A site that mixes hydrophobic side chains with hydroxyls and carboxylates sets a binder two tasks at once: it must cover the nonpolar surface, and it must offer partners to any polar groups it shields from water. The target here, a DsrE/DsrF-like family protein from Eubacteriales, presents such a site across its helices and loops, and the binder is a nanobody (VHH). All structures and binding effects described here are computed predictions, not laboratory measurements.

Target sequence: MELMKVVFHINEIDKWKTVLANTNNFIKDIGKENVKVEIVANGAAVLIFATSDQNKKNIEIDEISRLSTIGVKINLCKNSLIGFDINDTTLPEYTEVVPSAITKLVKLQMEGYAYIKP

Starting nanobody: EVQLLESGGGEVQPGGSLRLSCAASGFTFRTVAWSWYRQAPGKQREWVSEIFSNGITLYAESVKGRFTISRDNAKNTLYLQMSSLRAEDTAVYYCAKLDLTRGGQYLRHWGQGTLVTVKP

Here is the predicted structure of the unmutated complex.
């Protein structure tokens, strides 16, 4: 089976739960060895890593971390991080900071990733 | 050192309104976010609301539509406008300030709290 590639675009902090569920369902349906999944977060979505809301931190951060260990790439927009005064060095090591979310999304689509924004 | 002082607590009838203030004084690093927390008797402290340096606000589901966080940078003061108060809002309310040091470390400073009592 050829790899099925998807990029999820998130720009609202409240969309993480939906995207994480969609990611899990996709991997379950197709099999983790048959997919490439990337998540690109910009705008307020990057606040998942800075919010003081302990419920979001405990549940959603744990799930993001787990997904990263099975190969899901987590991309955070540098311009958004700067806008919220989030220091890159305080982010989990599994995250990748990209200069621009839009540029990353375009590049992934040129590489054959399906674009989904729930 | 940063000192945070909450004020504006008191007793109120159900459905009433209160405005809490939190004044910051002393040396401070760059502020990332200001937050309100609350702790009811016998319960764990819970996050209520947060405002980031660029003005974006977040609210716990239990207070959305009833509470409004805001700040006045000239006065170094954080506010929480509370309306439609309910008995379950009774708690000591704490202000917290999250700063980013020049070394890249986050420092969270806490106020001493102000009591809000919503009468049964």

Numbering is sequential along each chain and follows no antibody scheme. Each candidate is compared with the parent sequence, meaning the best design up to that point.

L58P, in the binder's CDR2, is expected to reduce affinity. Leu58 rests against Ile13 in a target helix, whereas the proline candidate has no reliable bound structure. Proline has less reach, restricts the backbone and lacks an amide hydrogen, so it may both give up the hydrophobic contact and distort CDR2.

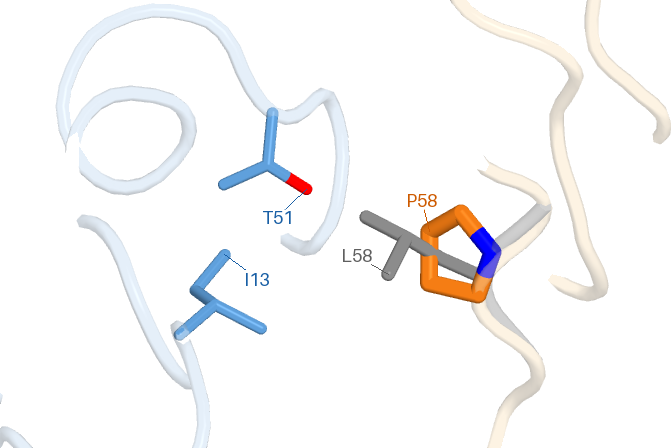
L58P overlaid on the parent's pose, with the old side chain in gray, the new one in orange, and target Ile13 and Thr51 in blue. In every panel, a dashed line is a polar contact in that particular model; a bond that most other predictions lack is treated as absent in the text.

With N54D, also in CDR2, the modelled interaction gets weaker. Asn54 hydrogen-bonds to the backbone of target Gly83 and lies against Phe84; the aspartate candidate cannot be placed with confidence. Aspartate is similar in shape but charged and unable to donate a side-chain hydrogen bond, which probably suits this spot poorly.

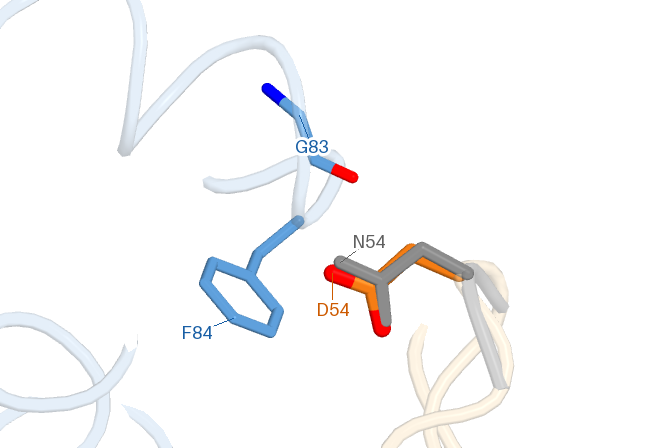
N54D overlaid on the parent's pose, beside target Gly83 and Phe84.

The CDR2 mutation F52M is expected to lower affinity. Phe52 meets the target's helical residues Leu47 and Phe84, and with methionine the binding mode becomes uncertain. Both side chains are hydrophobic, so the difference may lie in the broad, rigid face of the ring.

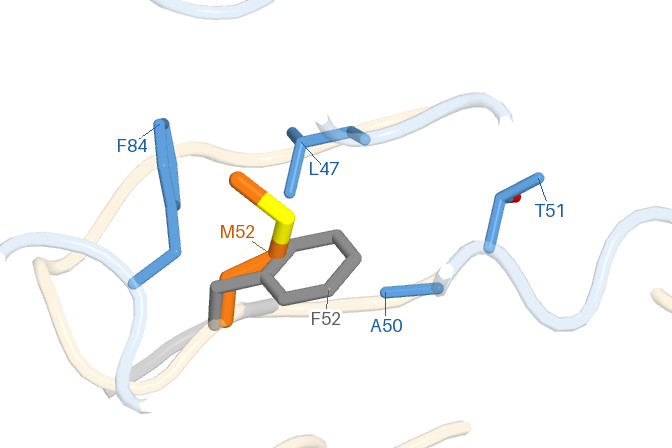
F52M superimposed on the parent's pose, with target Leu47, Ala50, Thr51 and Phe84.

In CDR1, R30Y weakens the modelled interaction. Arg30 lies against Asp85 in a target loop and forms a salt bridge with it. No dependable complex emerges for tyrosine, but a neutral phenol cannot replace that charge pairing, which is a likely source of the loss.

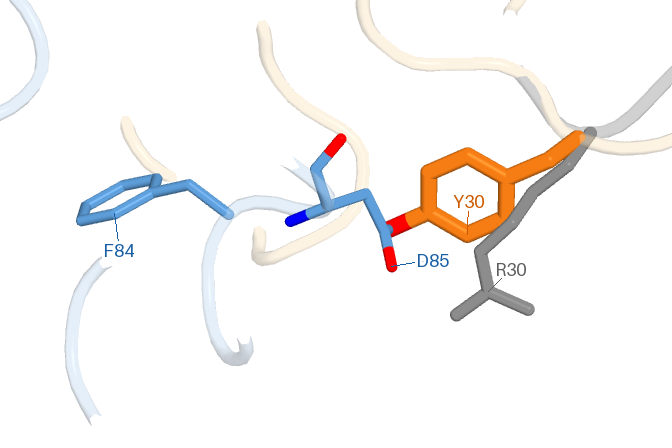
R30Y laid onto the parent's pose, near target Phe84 and Asp85.

I56L, in CDR2, is expected to reduce affinity. Ile56 touches target Phe84, while the leucine candidate's placement is too uncertain to assign contacts. Because the two residues are isomers, the result suggests that side-chain shape matters here beyond hydrophobicity alone.

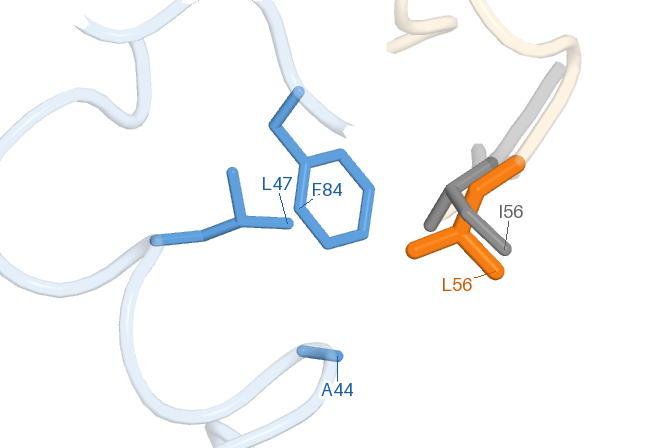
I56L with target Ala44, Leu47 and Phe84.

The modelled interaction gets weaker with S53Y. The small hydroxyl of Ser53, in CDR2, hydrogen-bonds to target Asp85, and the candidate yields no trustworthy arrangement. Tyrosine carries its hydroxyl at the far end of a bulky ring, plausibly too far out to make the same bond.

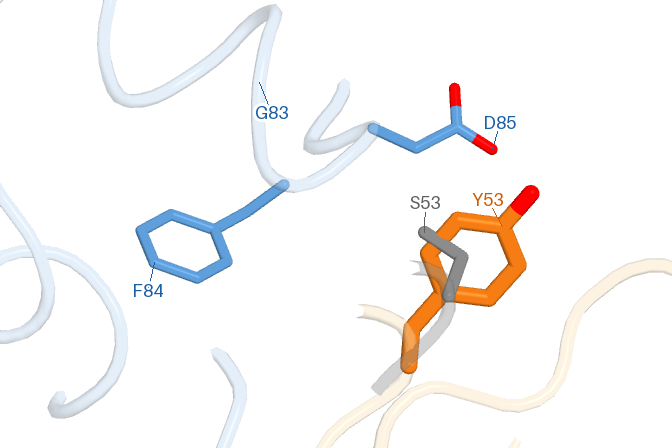
S53Y alongside target Gly83, Phe84 and Asp85.

R108E, in CDR3, is expected to enhance affinity. Arg108 hydrogen-bonds to target Ser52, yet Glu108 makes no persistent contact with the target. Elsewhere, binder Phe52 gains packing against target Thr51. Removing the long cation may let the neighbouring interface settle, or the charge reversal may act at a distance; the contacts do not decide between these. R108E becomes part of the parent sequence.

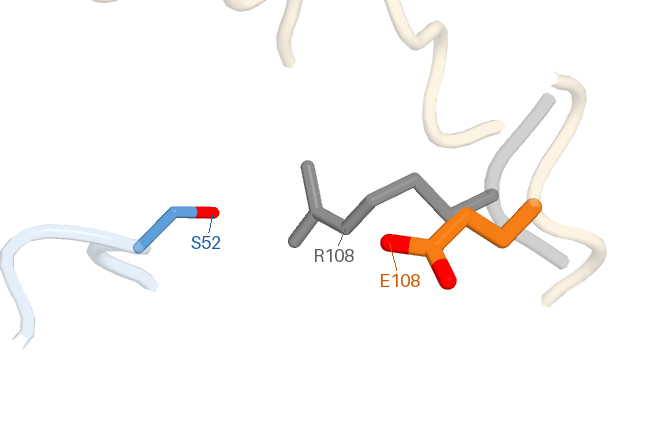
R108E and target Ser52.

With E50L, in CDR2, the modelled interaction gets much weaker. Glu50 nestles against the target's loop residues Thr51 and Ser52 and hydrogen-bonds to both, including the backbone of Ser52. The leucine candidate has no well-defined bound position. A carboxylate can accept bonds from hydroxyls and backbone amides alike, whereas a hydrocarbon would presumably leave these groups without a partner.

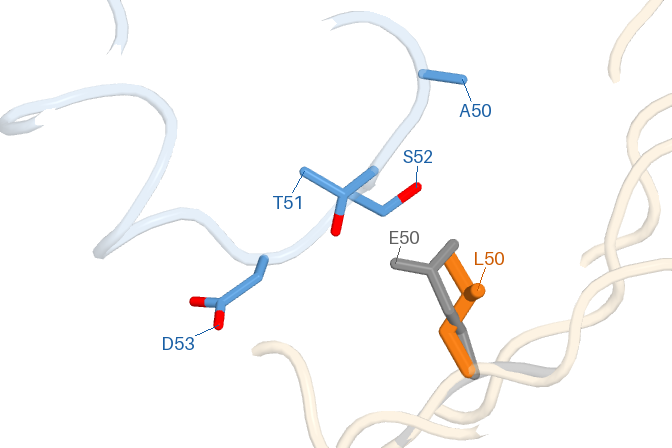
E50L overlaid on the parent's pose, with target Ala50, Thr51, Ser52 and Asp53.

At the same position, E50R is expected to reduce affinity sharply. Glutamate's network with target Thr51 and Ser52 again gives way to an uncertain complex. Arginine is polar, but it is longer, positive and a hydrogen-bond donor. Taken with the leucine result, this suggests that the loop calls for an acceptor of about glutamate's size.

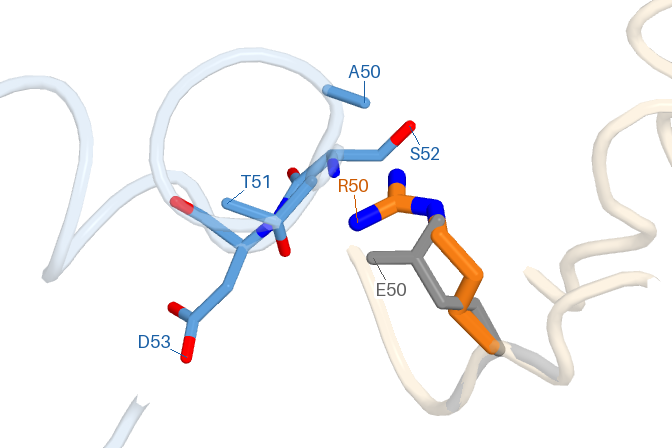
E50R superimposed on the parent's pose, with target Ala50, Thr51, Ser52 and Asp53.

F52L makes the modelled interaction far weaker. In the current parent sequence, Phe52 spans target Leu47, Ala50 and Thr51; with leucine, the nanobody cannot be positioned reliably. Neither flexible methionine nor branched leucine stands in for phenylalanine, which points to a need for a flat aromatic surface where the target's helix meets its loop.

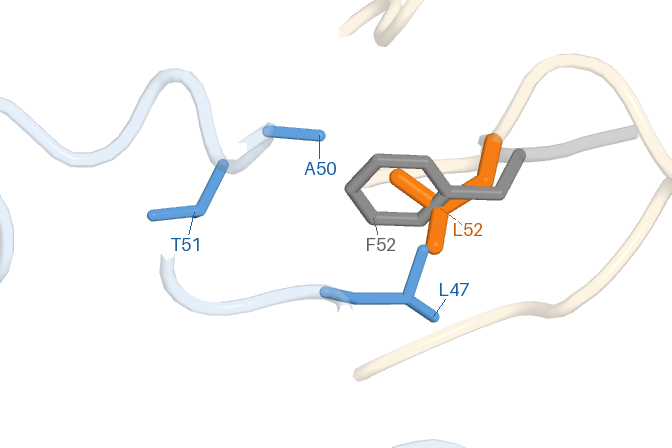
F52L with target Leu47, Ala50 and Thr51.

I56Y is expected to enhance affinity greatly. Ile56 now contacts target Leu47 and Phe84, and Tyr56 keeps both while extending to Ala44. Binder Phe52 also adjusts, gaining target Phe84 and losing Thr51. The larger ring probably covers this nonpolar helical patch more completely, working alongside the ring of Phe52. I56Y joins R108E in the parent sequence.

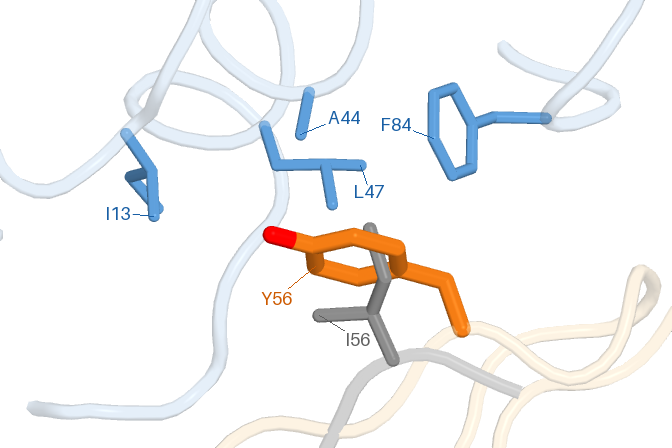
I56Y among target Ile13, Ala44, Leu47 and Phe84.

With W34M, in CDR1, the modelled interaction gets stronger. Neither tryptophan nor methionine touches the target consistently, so the effect appears indirect. In the candidate, framework Trp47 gains a hydrogen bond to target Ser52, binder Phe52 regains target Thr51, and binder Ser53 packs against target Asp85. This position usually faces the nanobody's core, where a smaller, more flexible side chain might let the binding loops seat better. The parent sequence now carries W34M+I56Y+R108E.

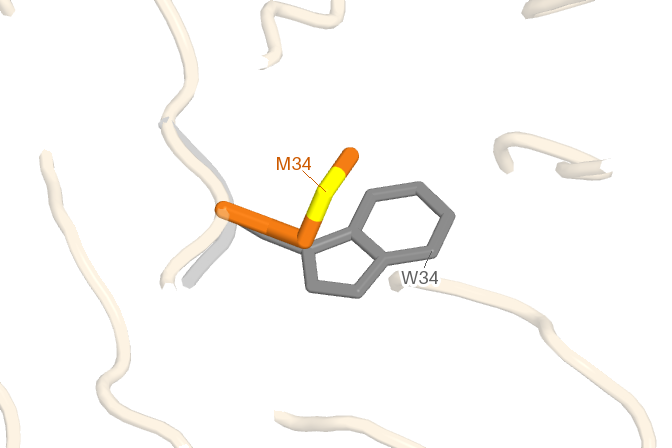
W34M, with no target residue close enough to be drawn.

T31K, also in CDR1, leaves predicted affinity about the same. Thr31 only grazes target Asp85, whereas Lys31 forms a salt bridge with it. The cost of desolvating and ordering a lysine may cancel the attraction, as often happens with exposed ion pairs. The parent sequence keeps threonine.

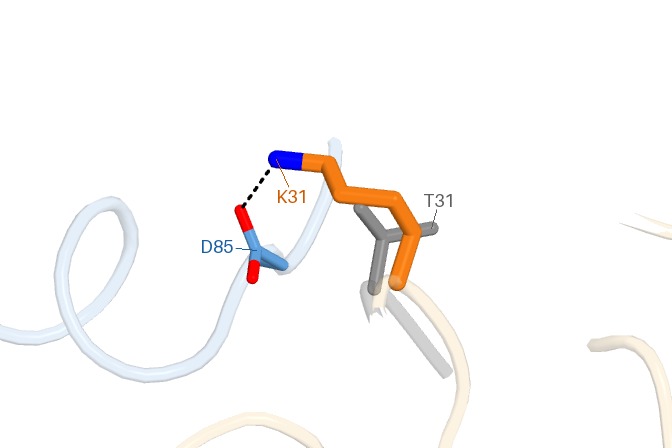
T31K beside target Asp85.

Y56L is expected to reduce affinity substantially. Leucine still meets target Leu47 and Phe84 but loses tyrosine's contact with Ala44, and binder Asn54 loses its hydrogen bond to the backbone of target Gly83. The ring therefore seems both to extend the packing and to help hold the neighbouring part of CDR2 in place.

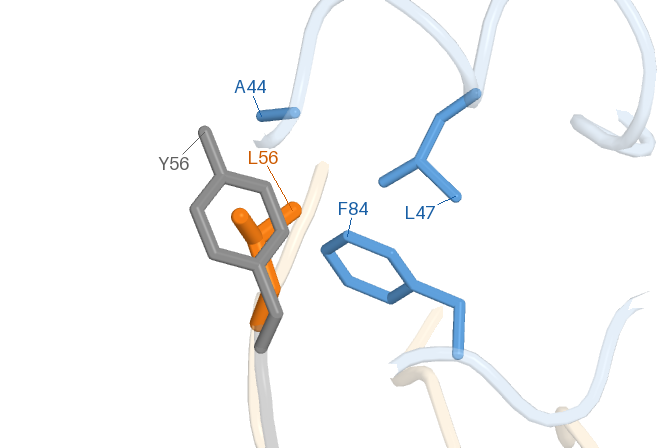
Y56L with target Ala44, Leu47 and Phe84.

The modelled interaction is essentially unchanged by R102S, in CDR3. Arginine and serine each lie against Thr89 in a target helix, suggesting that this contact needs neither a long side chain nor a positive charge. The mutation is not carried forward.

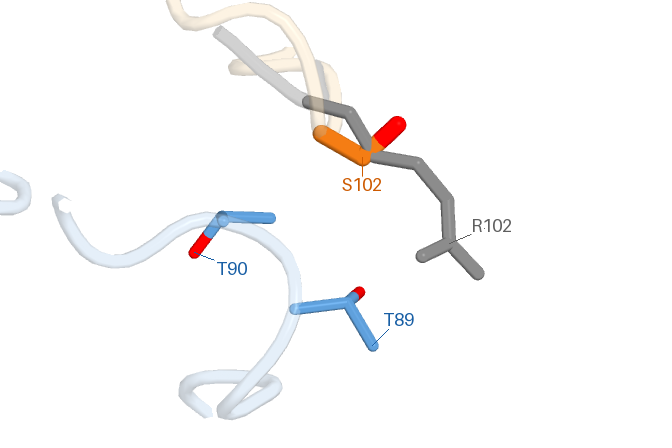
R102S near target Thr89 and Thr90.

L58S weakens the modelled interaction. Leucine's contact with target Ile13 disappears, and serine finds no lasting replacement; meanwhile, binder Phe52 trades target Thr51 for Ala50. A short polar side chain probably leaves the hydrophobic Ile13 uncovered, so Leu58 stays.

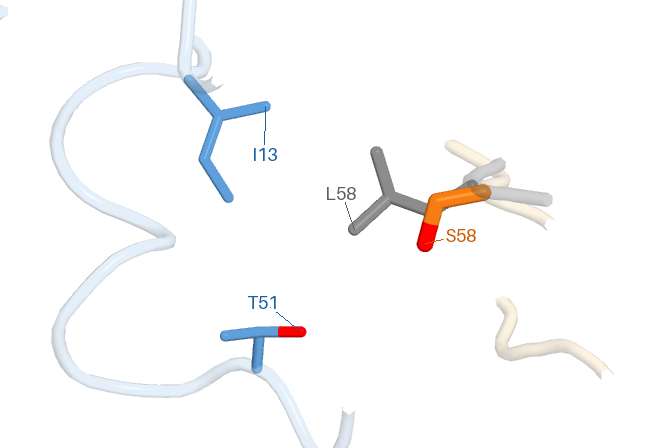
L58S with target Ile13 and Thr51.

L58Y is expected to reduce affinity. Tyrosine retains leucine's contact with target Ile13, adds packing against Asp14 and Lys56, and hydrogen-bonds to Asp14. However, binder Phe52 loses its packing against target Thr51, as does binder Ser53 against target Asp85. The extra bulk may buy local contacts at the expense of the wider fit. With proline and serine also disfavoured, a medium-sized aliphatic residue seems to suit this position.

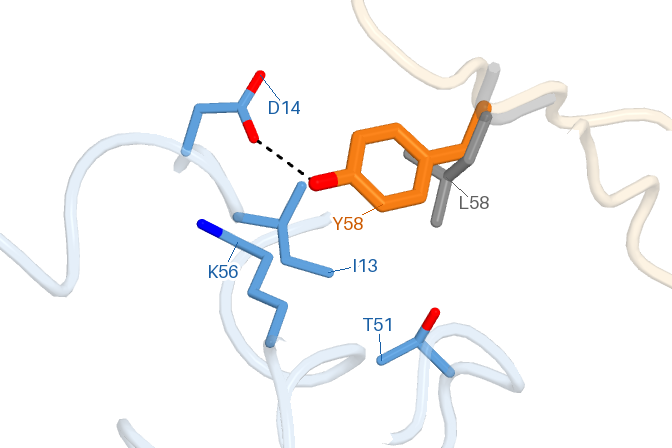
L58Y among target Ile13, Asp14, Thr51 and Lys56.

The best design overall is W34M+I56Y+R108E. Its interface is predicted with confidence, and its modelled interaction is much stronger than that of the starting nanobody.

Final sequence: EVQLLESGGGEVQPGGSLRLSCAASGFTFRTVAMSWYRQAPGKQREWVSEIFSNGYTLYAESVKGRFTISRDNAKNTLYLQMSSLRAEDTAVYYCAKLDLTRGGQYLEHWGQGTLVTVKP

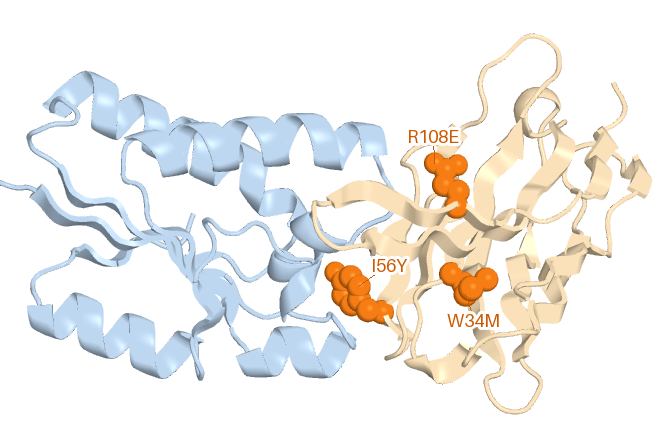
The whole final complex, with the target in pale blue, the binder in pale orange and the side chains changed by W34M+I56Y+R108E as orange spheres.

Against this target, the predictions favor an interface centred on CDR2. Aromatic rings at binder positions 52 and 56, phenylalanine and tyrosine respectively, together cover the target's Ala44, Leu47 and Phe84, while leucine at 58 covers target Ile13. The target's Thr51 and Ser52 are best served by a carboxylate at binder position 50, with further hydrogen bonds from binder Ser35, Tyr37, Trp47 and Tyr106. Along target Gly83 to Asp85, the preferred partners are a small hydroxyl at 53 and a neutral amide at 54, and arginine is favored over tyrosine at 30. Methionine at 34 and glutamate at 108 improve predicted affinity without steady target contacts of their own.

The predictions argue against a hydrophobic or positive residue at 50, non-aromatic replacements at 52 or 56, bulk at 53, a negative charge at 54, and proline, serine or tyrosine at 58. They also give no reason to pursue contacts for their own sake: an added salt bridge at 31 brings no clear gain, and new packing appears useful only when the rest of the interface stays well seated.